# A nanobody against an NlpC/P60 domain protein

The binder covers a surface of helices and loops on an NlpC/P60 domain-containing protein from Solirubrobacterales. This patch mixes hydrophobic and polar side chains and includes the end of the target chain. All structures and binding outcomes here are computed predictions, with no measurements behind them.

Target sequence: MRARRRLIRALSLSAVLAALTAPFSGVAGASTKPSSASSGGAGLGAPLAVRVTTRPSARVPAVASARTAASSAETPSTPTAHPTVPGLTAKVLHGVAYAPANAPIQVQEAIWAGNAIRLKPYVYGGGHRTWNDVGYDCSGAVSYVLHTAGLLSVSHDSRDFLTWAASGAGQWLTVYANAGHAFIEIAGIRLDTSAEGDPHPVPGSGPRWRPPLRDTRGYVARHPAGF

Starting nanobody: EVQLVESGGGLVQAGGSLRLSCAASGFTVSDNIMGWYRQAPGKQRVVVASIMFNGKTRYSNSVKGRFTISRDNAKNTVYLQMNSLKPEDTAVYYCAKPAHRRVGGEVVPSLYWGQGTQVTVSS

Backbone model:
Amino acid sequence: MRARRRLIRALSLSAVLAALTAPFSGVAGASTKPSSASSGGAGLGAPLAVRVTTRPSARVPAVASARTAASSAETPSTPTAHPTVPGLTAKVLHGVAYAPANAPIQVQEAIWAGNAIRLKPYVYGGGHRTWNDVGYDCSGAVSYVLHTAGLLSVSHDSRDFLTWAASGAGQWLTVYANAGHAFIEIAGIRLDTSAEGDPHPVPGSGPRWRPPLRDTRGYVARHPAGF
Amino acid sequence: EVQLVESGGGLVQAGGSLRLSCAASGFTVSDNIMGWYRQAPGKQRVVVASIMFNGKTRYSNSVKGRFTISRDNAKNTVYLQMNSLKPEDTAVYYCAKPAHRRVGGEVVPSLYWGQGTQVTVSS
């Protein structure tokens, strides 16, 4: 077992540049628990047993997904449901991603899937027991967009992504993951539940379209073969 | 050198069918994700169909149920069968594959294109 859980050491490299930021301050939750995951993936995750039970990894109340999922299975019936821009690079306007017109369909579908969840709240464990959920955690959002594009059949947590698919950055799609977090870059834009590294983050947490990170040290890059 | 040569376009009445071919050289089509794209007059080029390494196919909503992408690995050729054609399908159709390109040491999205074949659907 690789003790990558302590990847915090890799973050000490950023100490040089993050003199003003304490991006990890929220993680100090004395939880010495090996599964600390403030913005992390599903699975064990945070030590807050806000709910009565210690995270039964087996289930998430389907009730919320039933209510919201029914409405979010929307078929795009308007021309703007599948926005595009010319060329090979996506763009974000007012928080909505425009897929490259020249991109493969799977890339476009992943981008439009991200639009469908871009305003959902962060919910620990969200997106792992049902695809259409009331909220998403980091790896649940990544899993959702990959599944919608036909590139993933089973939900993955951030640790699952460490060995997923092909190694390295993809041409169109790259999942970046470590033991505690995951996000996806698609055609020049990033879907991420964390605002870490954003100069002007949009209020509220959960999956949002954000600029690509300039420094991805501490993450493993994976991509679907051919992408 | 990568080459993609489209053929099979033409003039057809609405409701008719055409089969486009994309003869590829310089690479193996079954090792690549292949796609068909179209550009209507005054519009941007958009994808209509894709076929993956494992043969899985996907289609834009505007053509789903009417168009079928396929390939013949022995001939290194990709096809687009177009049925129930409509005037709004009038476009130049292009075959494409992903290209591996770097700018400043970073991989960037890129495509190789063929020259295109005109499809005109009259009412």

Residues are numbered sequentially along each chain, not by an antibody scheme. Of the nanobody's binding loops, CDR1 and CDR2 meet the target's terminal stretch, Ala225 to Phe227, while CDR3 lies against target Gln171 and Trp172. CDR2 and the framework also cover the target helix bearing Ile105, Gln106 and Glu109.

Each mutant carries one or more swaps in the binder and is compared with the baseline, the best design so far.

## CDR3 and CDR2 at the target's loops and helices

How does the His100Lys mutant compare with the baseline in affinity?

Prediction: It far outperforms the baseline, and Lys100 is carried forward. In CDR3, His100 has no steady contact with the target, and lysine only grazes target Gln171. So light a contact does not explain so large a gain.

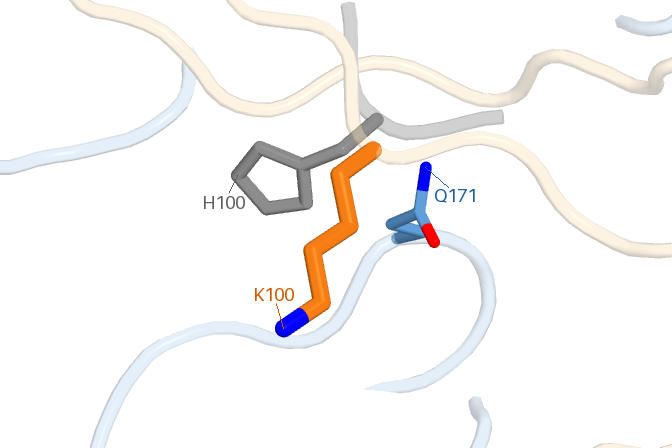
His100Lys beside target Gln171, with the old side chain in gray, the new one in orange and target residues in blue. In every panel, a dashed line is a polar contact in that particular model; the text goes by what most predictions agree on, which may be fewer bonds.

Can Ser50Tyr be regarded as beneficial for engaging the target?

Prediction: No, it is highly detrimental. In the baseline, Ser50 of CDR2 hydrogen-bonds to the backbone of target Ile105, whereas the mutant cannot be placed reliably on the target. An aromatic ring may be too bulky for the space serine occupies. Ser50 stays.

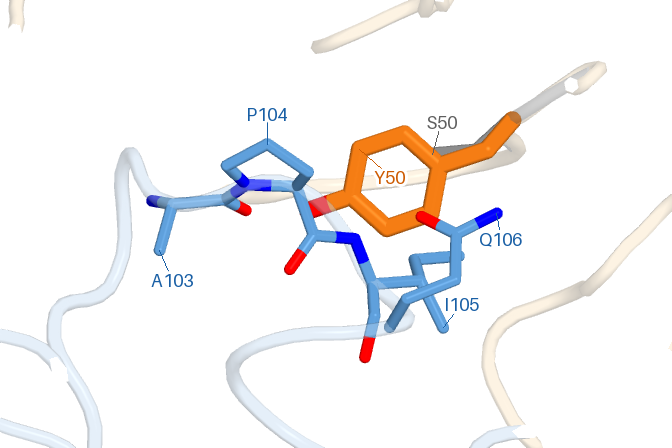
Ser50Tyr laid onto the baseline's pose, with target Ala103, Pro104, Ile105 and Gln106.

Does Ser110Asn give the target a stronger partner?

Prediction: No, a roughly equivalent one. Ser110 of CDR3 brushes target Leu88, Gln171 and Trp172, and asparagine brushes Leu88 and Gln171. Either small polar residue seems acceptable at this peripheral position, and the baseline keeps serine.

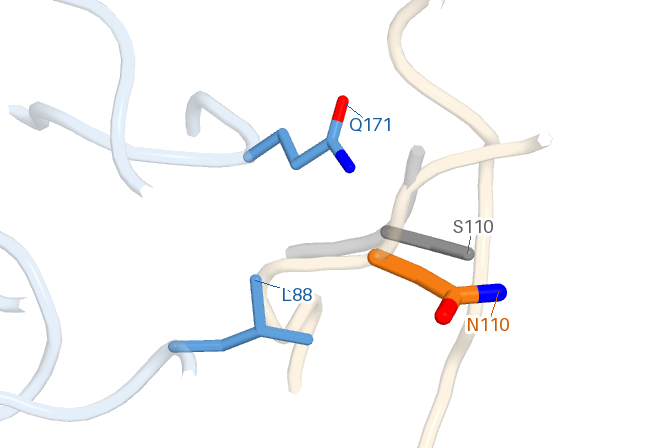
Ser110Asn with target Leu88 and Gln171.

Is Arg58Tyr a gain, a loss or neutral for binding?

Prediction: A large loss. Arg58 of CDR2 rests against target Ile105, Gln106 and Glu109, forms a salt bridge with that glutamate and hydrogen-bonds to the backbone of target Ala149. Tyrosine lacks arginine's charge and flexibility, a plausible cause, though the mutant's pose is too uncertain to interpret. Arg58 stays.

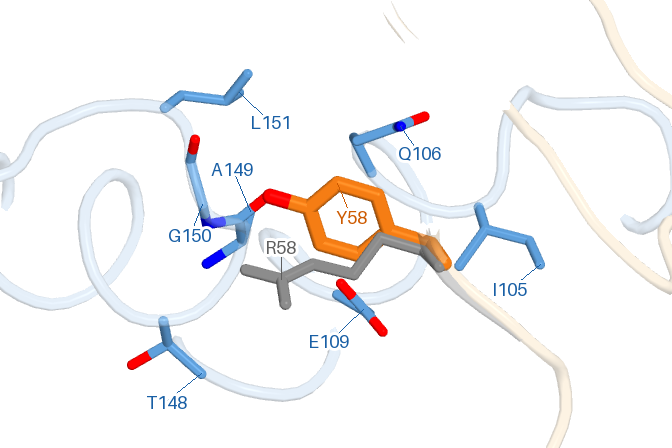
Arg58Tyr laid onto the baseline's pose, with target Ile105, Gln106, Glu109 and Thr148 to Leu151.

Are Arg58Ser and Val107Ile together likely to hurt the interaction?

Prediction: Yes, they likely hurt it, and the baseline stands. Serine still touches target Ile105 but gives up arginine's other contacts, including the salt bridge. In CDR3, Ile107 leans on target Ala169 where valine meets Gln171. The missing salt bridge is a reasonable suspect, but this mutant cannot separate the swaps.

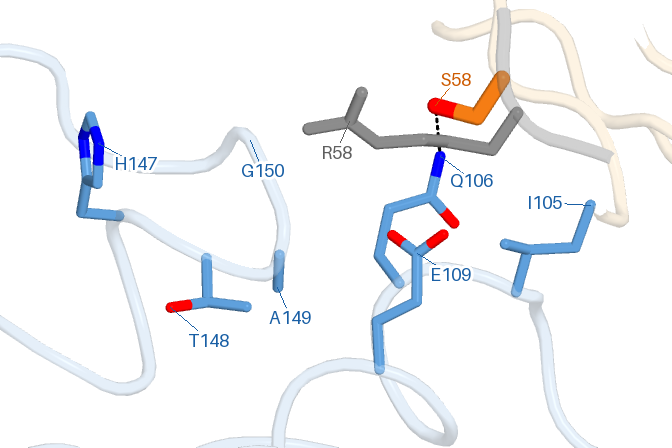
Arg58Ser with target Ile105, Gln106, Glu109 and His147 to Gly150.

How does a mutant combining Phe53Tyr and Arg58Asn compare with the baseline?

Prediction: It falls far short, and neither swap is kept. In the baseline, Phe53 of CDR2 lies against target Ala225 and Arg58 pairs with target Glu109. The mutant has no dependable pose. Asparagine is short and uncharged, while tyrosine adds a hydroxyl that needs room, so either could contribute.

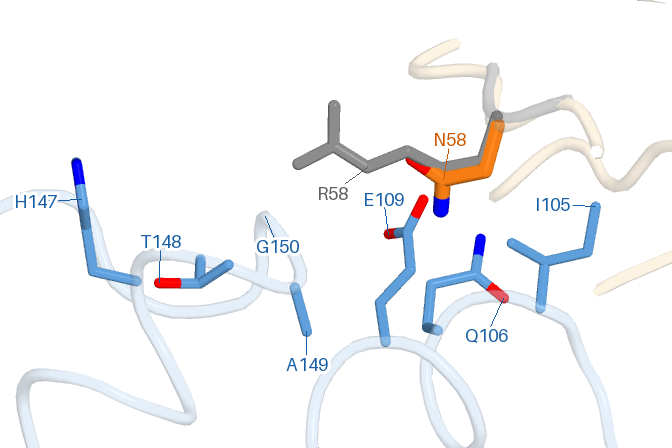
Arg58Asn laid onto the baseline's pose, with target Ile105, Gln106, Glu109 and His147 to Gly150.

## The Gln171–Trp172 loop and Glu109 helix of the target

Is Val108Tyr beneficial for engaging the target?

Prediction: No, it is detrimental, so valine stays. The backbone of Val108 in CDR3 hydrogen-bonds to target Gln171, which tyrosine merely skims. Framework Trp113 also loses its contact with target Asn102. Valine branches close to the backbone and favors an extended chain, so it may hold the loop in a shape suited to that bond.

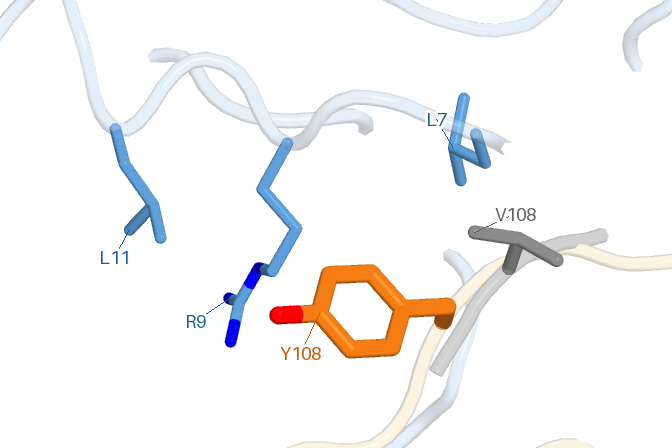
Val108Tyr with target Leu7, Arg9 and Leu11.

Would Pro109Val make the nanobody a stronger partner?

Prediction: No, a weaker one. Pro109 of CDR3 sits against target Trp172. Valine touches both Trp172 and Gln171, but the pose shifts: binder Lys100 settles against target Gln171, Val107 leaves it, and binder Leu111 comes off target Trp172. Proline's rigid ring probably helps position its neighbors, and it is retained.

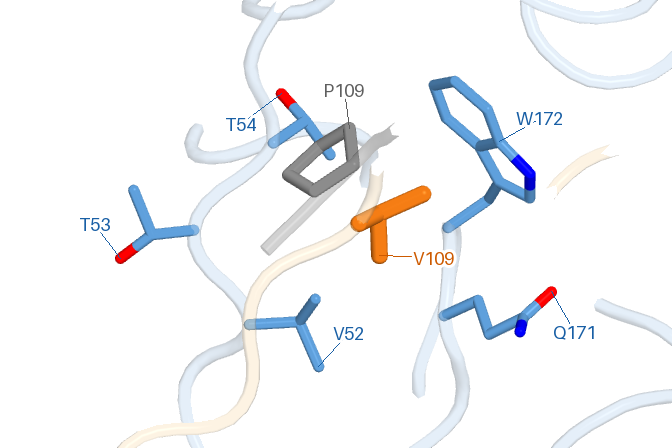
Pro109Val with the baseline laid onto the mutant's pose, showing target Gln171, Trp172 and Val52 to Thr54.

Should Arg58Met be labelled a gain, a loss or neutral?

Prediction: A loss, leaving the baseline unchanged. Methionine preserves the packing against target Ile105, Gln106 and Glu109 and touches Ala149, but forms neither the salt bridge nor the hydrogen bond. This suggests that a long side chain alone is insufficient, and that arginine's charged tip matters.

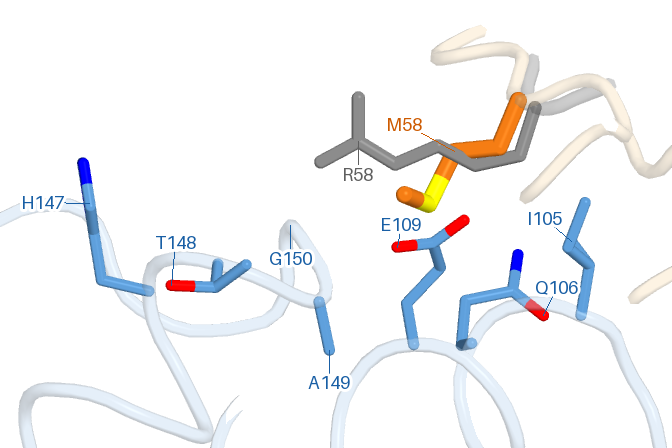
Arg58Met with target Ile105, Gln106, Glu109 and His147 to Gly150.

Is pairing Val107Glu with Val108His likely to harm the interaction?

Prediction: Yes, it likely harms it badly, so both valines remain. Each valine engages target Gln171, while neither replacement holds a steady target contact. Binder Leu111 also leaves target Trp172. New contacts, from binder Phe53 to target Gly226 and binder Lys100 to target Gln171, apparently cannot compensate. The polar pair may unseat this stretch of CDR3, though each swap's share is unknown.

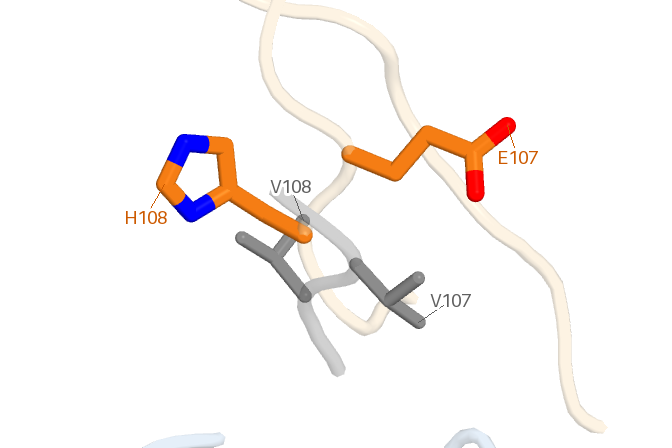
Val107Glu and Val108His with the baseline laid onto the mutant's pose and no target residue near enough to draw.

## CDR3 and the CDR2 contact with the helix

How does Glu106Arg measure up to the baseline in affinity?

Prediction: It outperforms the baseline, and Arg106 is carried forward with Lys100. Glu106 in CDR3 has no lasting target contact, whereas arginine forms a salt bridge with target Glu185. Reversing the charge on a long side chain appears to recruit an acidic partner that glutamate would repel.

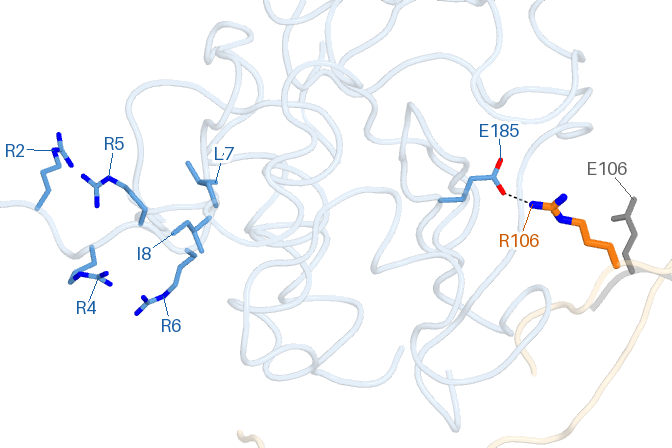
Glu106Arg with target Glu185, Arg2 and Arg4 to Ile8.

Can Arg58Thr together with Ala99Leu be considered beneficial?

Prediction: No, the pair is strongly detrimental and is dropped. Of arginine's contacts, threonine retains only target Ile105. Position 99 in CDR3 hydrogen-bonds to target Gln171 through its backbone with either side chain. The result fits the other mutants lacking Arg58, although leucine's bulk may carry its own cost.

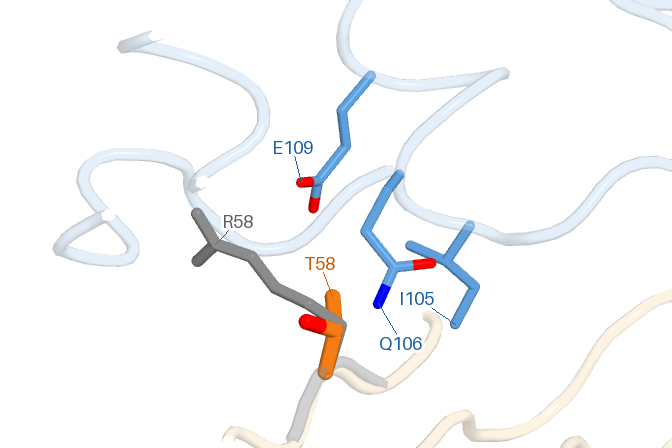
Arg58Thr with the baseline laid onto the mutant's pose, showing target Ile105, Gln106 and Glu109.

## Around the target's C-terminus

Do Phe53Ser and Val107Ile together give the target a stronger partner?

Prediction: Yes, a stronger partner, and both join the baseline. Phe53 lies against target Ala225 and Gly226, while serine instead hydrogen-bonds to the Ala225 backbone. Ile107 keeps valine's contact with target Gln171 and trades Gly170 for Ala169.

Elsewhere, binder Ile33 gains contact with target Pro104 and replaces its packing against target Gly226 with a hydrogen bond between their backbones. Binder Ser50, bonded to target Gln106 in the preceding baseline, switches to the Ile105 backbone. The small serine may let the chains fit more closely, but neither swap can be credited alone.

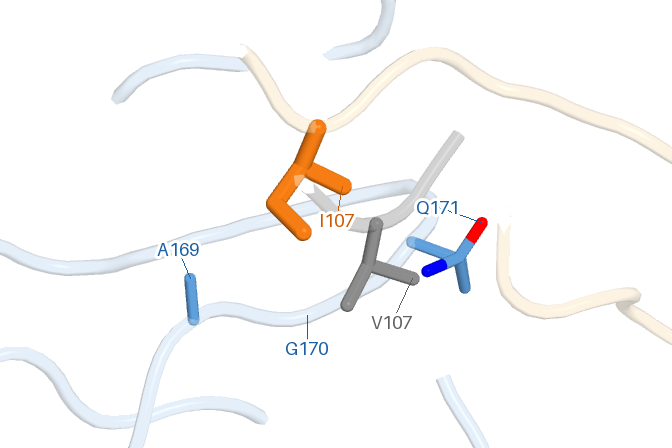
Val107Ile with target Ala169, Gly170 and Gln171.

Does Ile33Leu count as a gain, a loss or neutral for binding?

Prediction: A loss, so CDR1 keeps Ile33. Leucine still touches target Pro104 and Phe227, but the backbone bond to target Gly226 disappears. So do the bonds from binder Ser50 and Ser53 to the target backbone. Moving the side chain's branch point seems enough to disturb the surrounding fit.

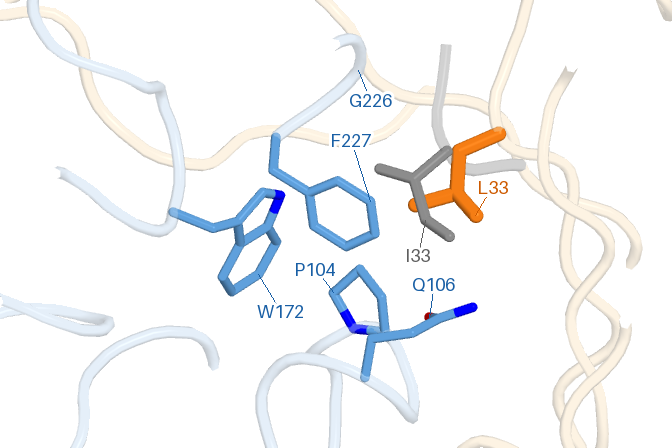
Ile33Leu with target Pro104, Gln106, Trp172, Gly226 and Phe227.

## The whole interface

The best design carries Phe53Ser, His100Lys, Glu106Arg and Val107Ile. It is predicted to bind far better than the starting nanobody, with a confidently modelled interface.

Final sequence: EVQLVESGGGLVQAGGSLRLSCAASGFTVSDNIMGWYRQAPGKQRVVVASIMSNGKTRYSNSVKGRFTISRDNAKNTVYLQMNSLKPEDTAVYYCAKPAKRRVGGRIVPSLYWGQGTQVTVSS

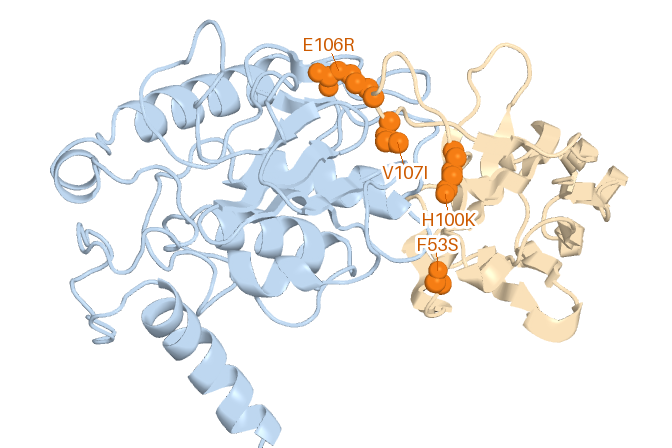
The final complex, with the target pale blue, the binder pale orange and side chains that differ from the start as orange spheres.

What does this target want from a binder?

The predictions favor arginine at binder positions 58 and 106, opposite target Glu109 and Glu185. They also favor Lys100, for reasons the contacts leave unclear. Near the target's C-terminus and helix, they favor the branched Ile33 and small hydrogen-bonding side chains at 50 and 53, though Ser53 is supported only together with Ile107. Along target Gln171 and Trp172, the preferred CDR3 offers hydrophobic Ile107, Val108, Pro109 and Leu111, while position 110 accepts serine or asparagine.

The predictions argue against replacing Arg58, putting tyrosine at 50 or 108, or pairing glutamate and histidine at 107 and 108. Even Ile33Leu and Pro109Val, which preserve their own packing, are expected to weaken binding, probably by disrupting their neighbors' contacts.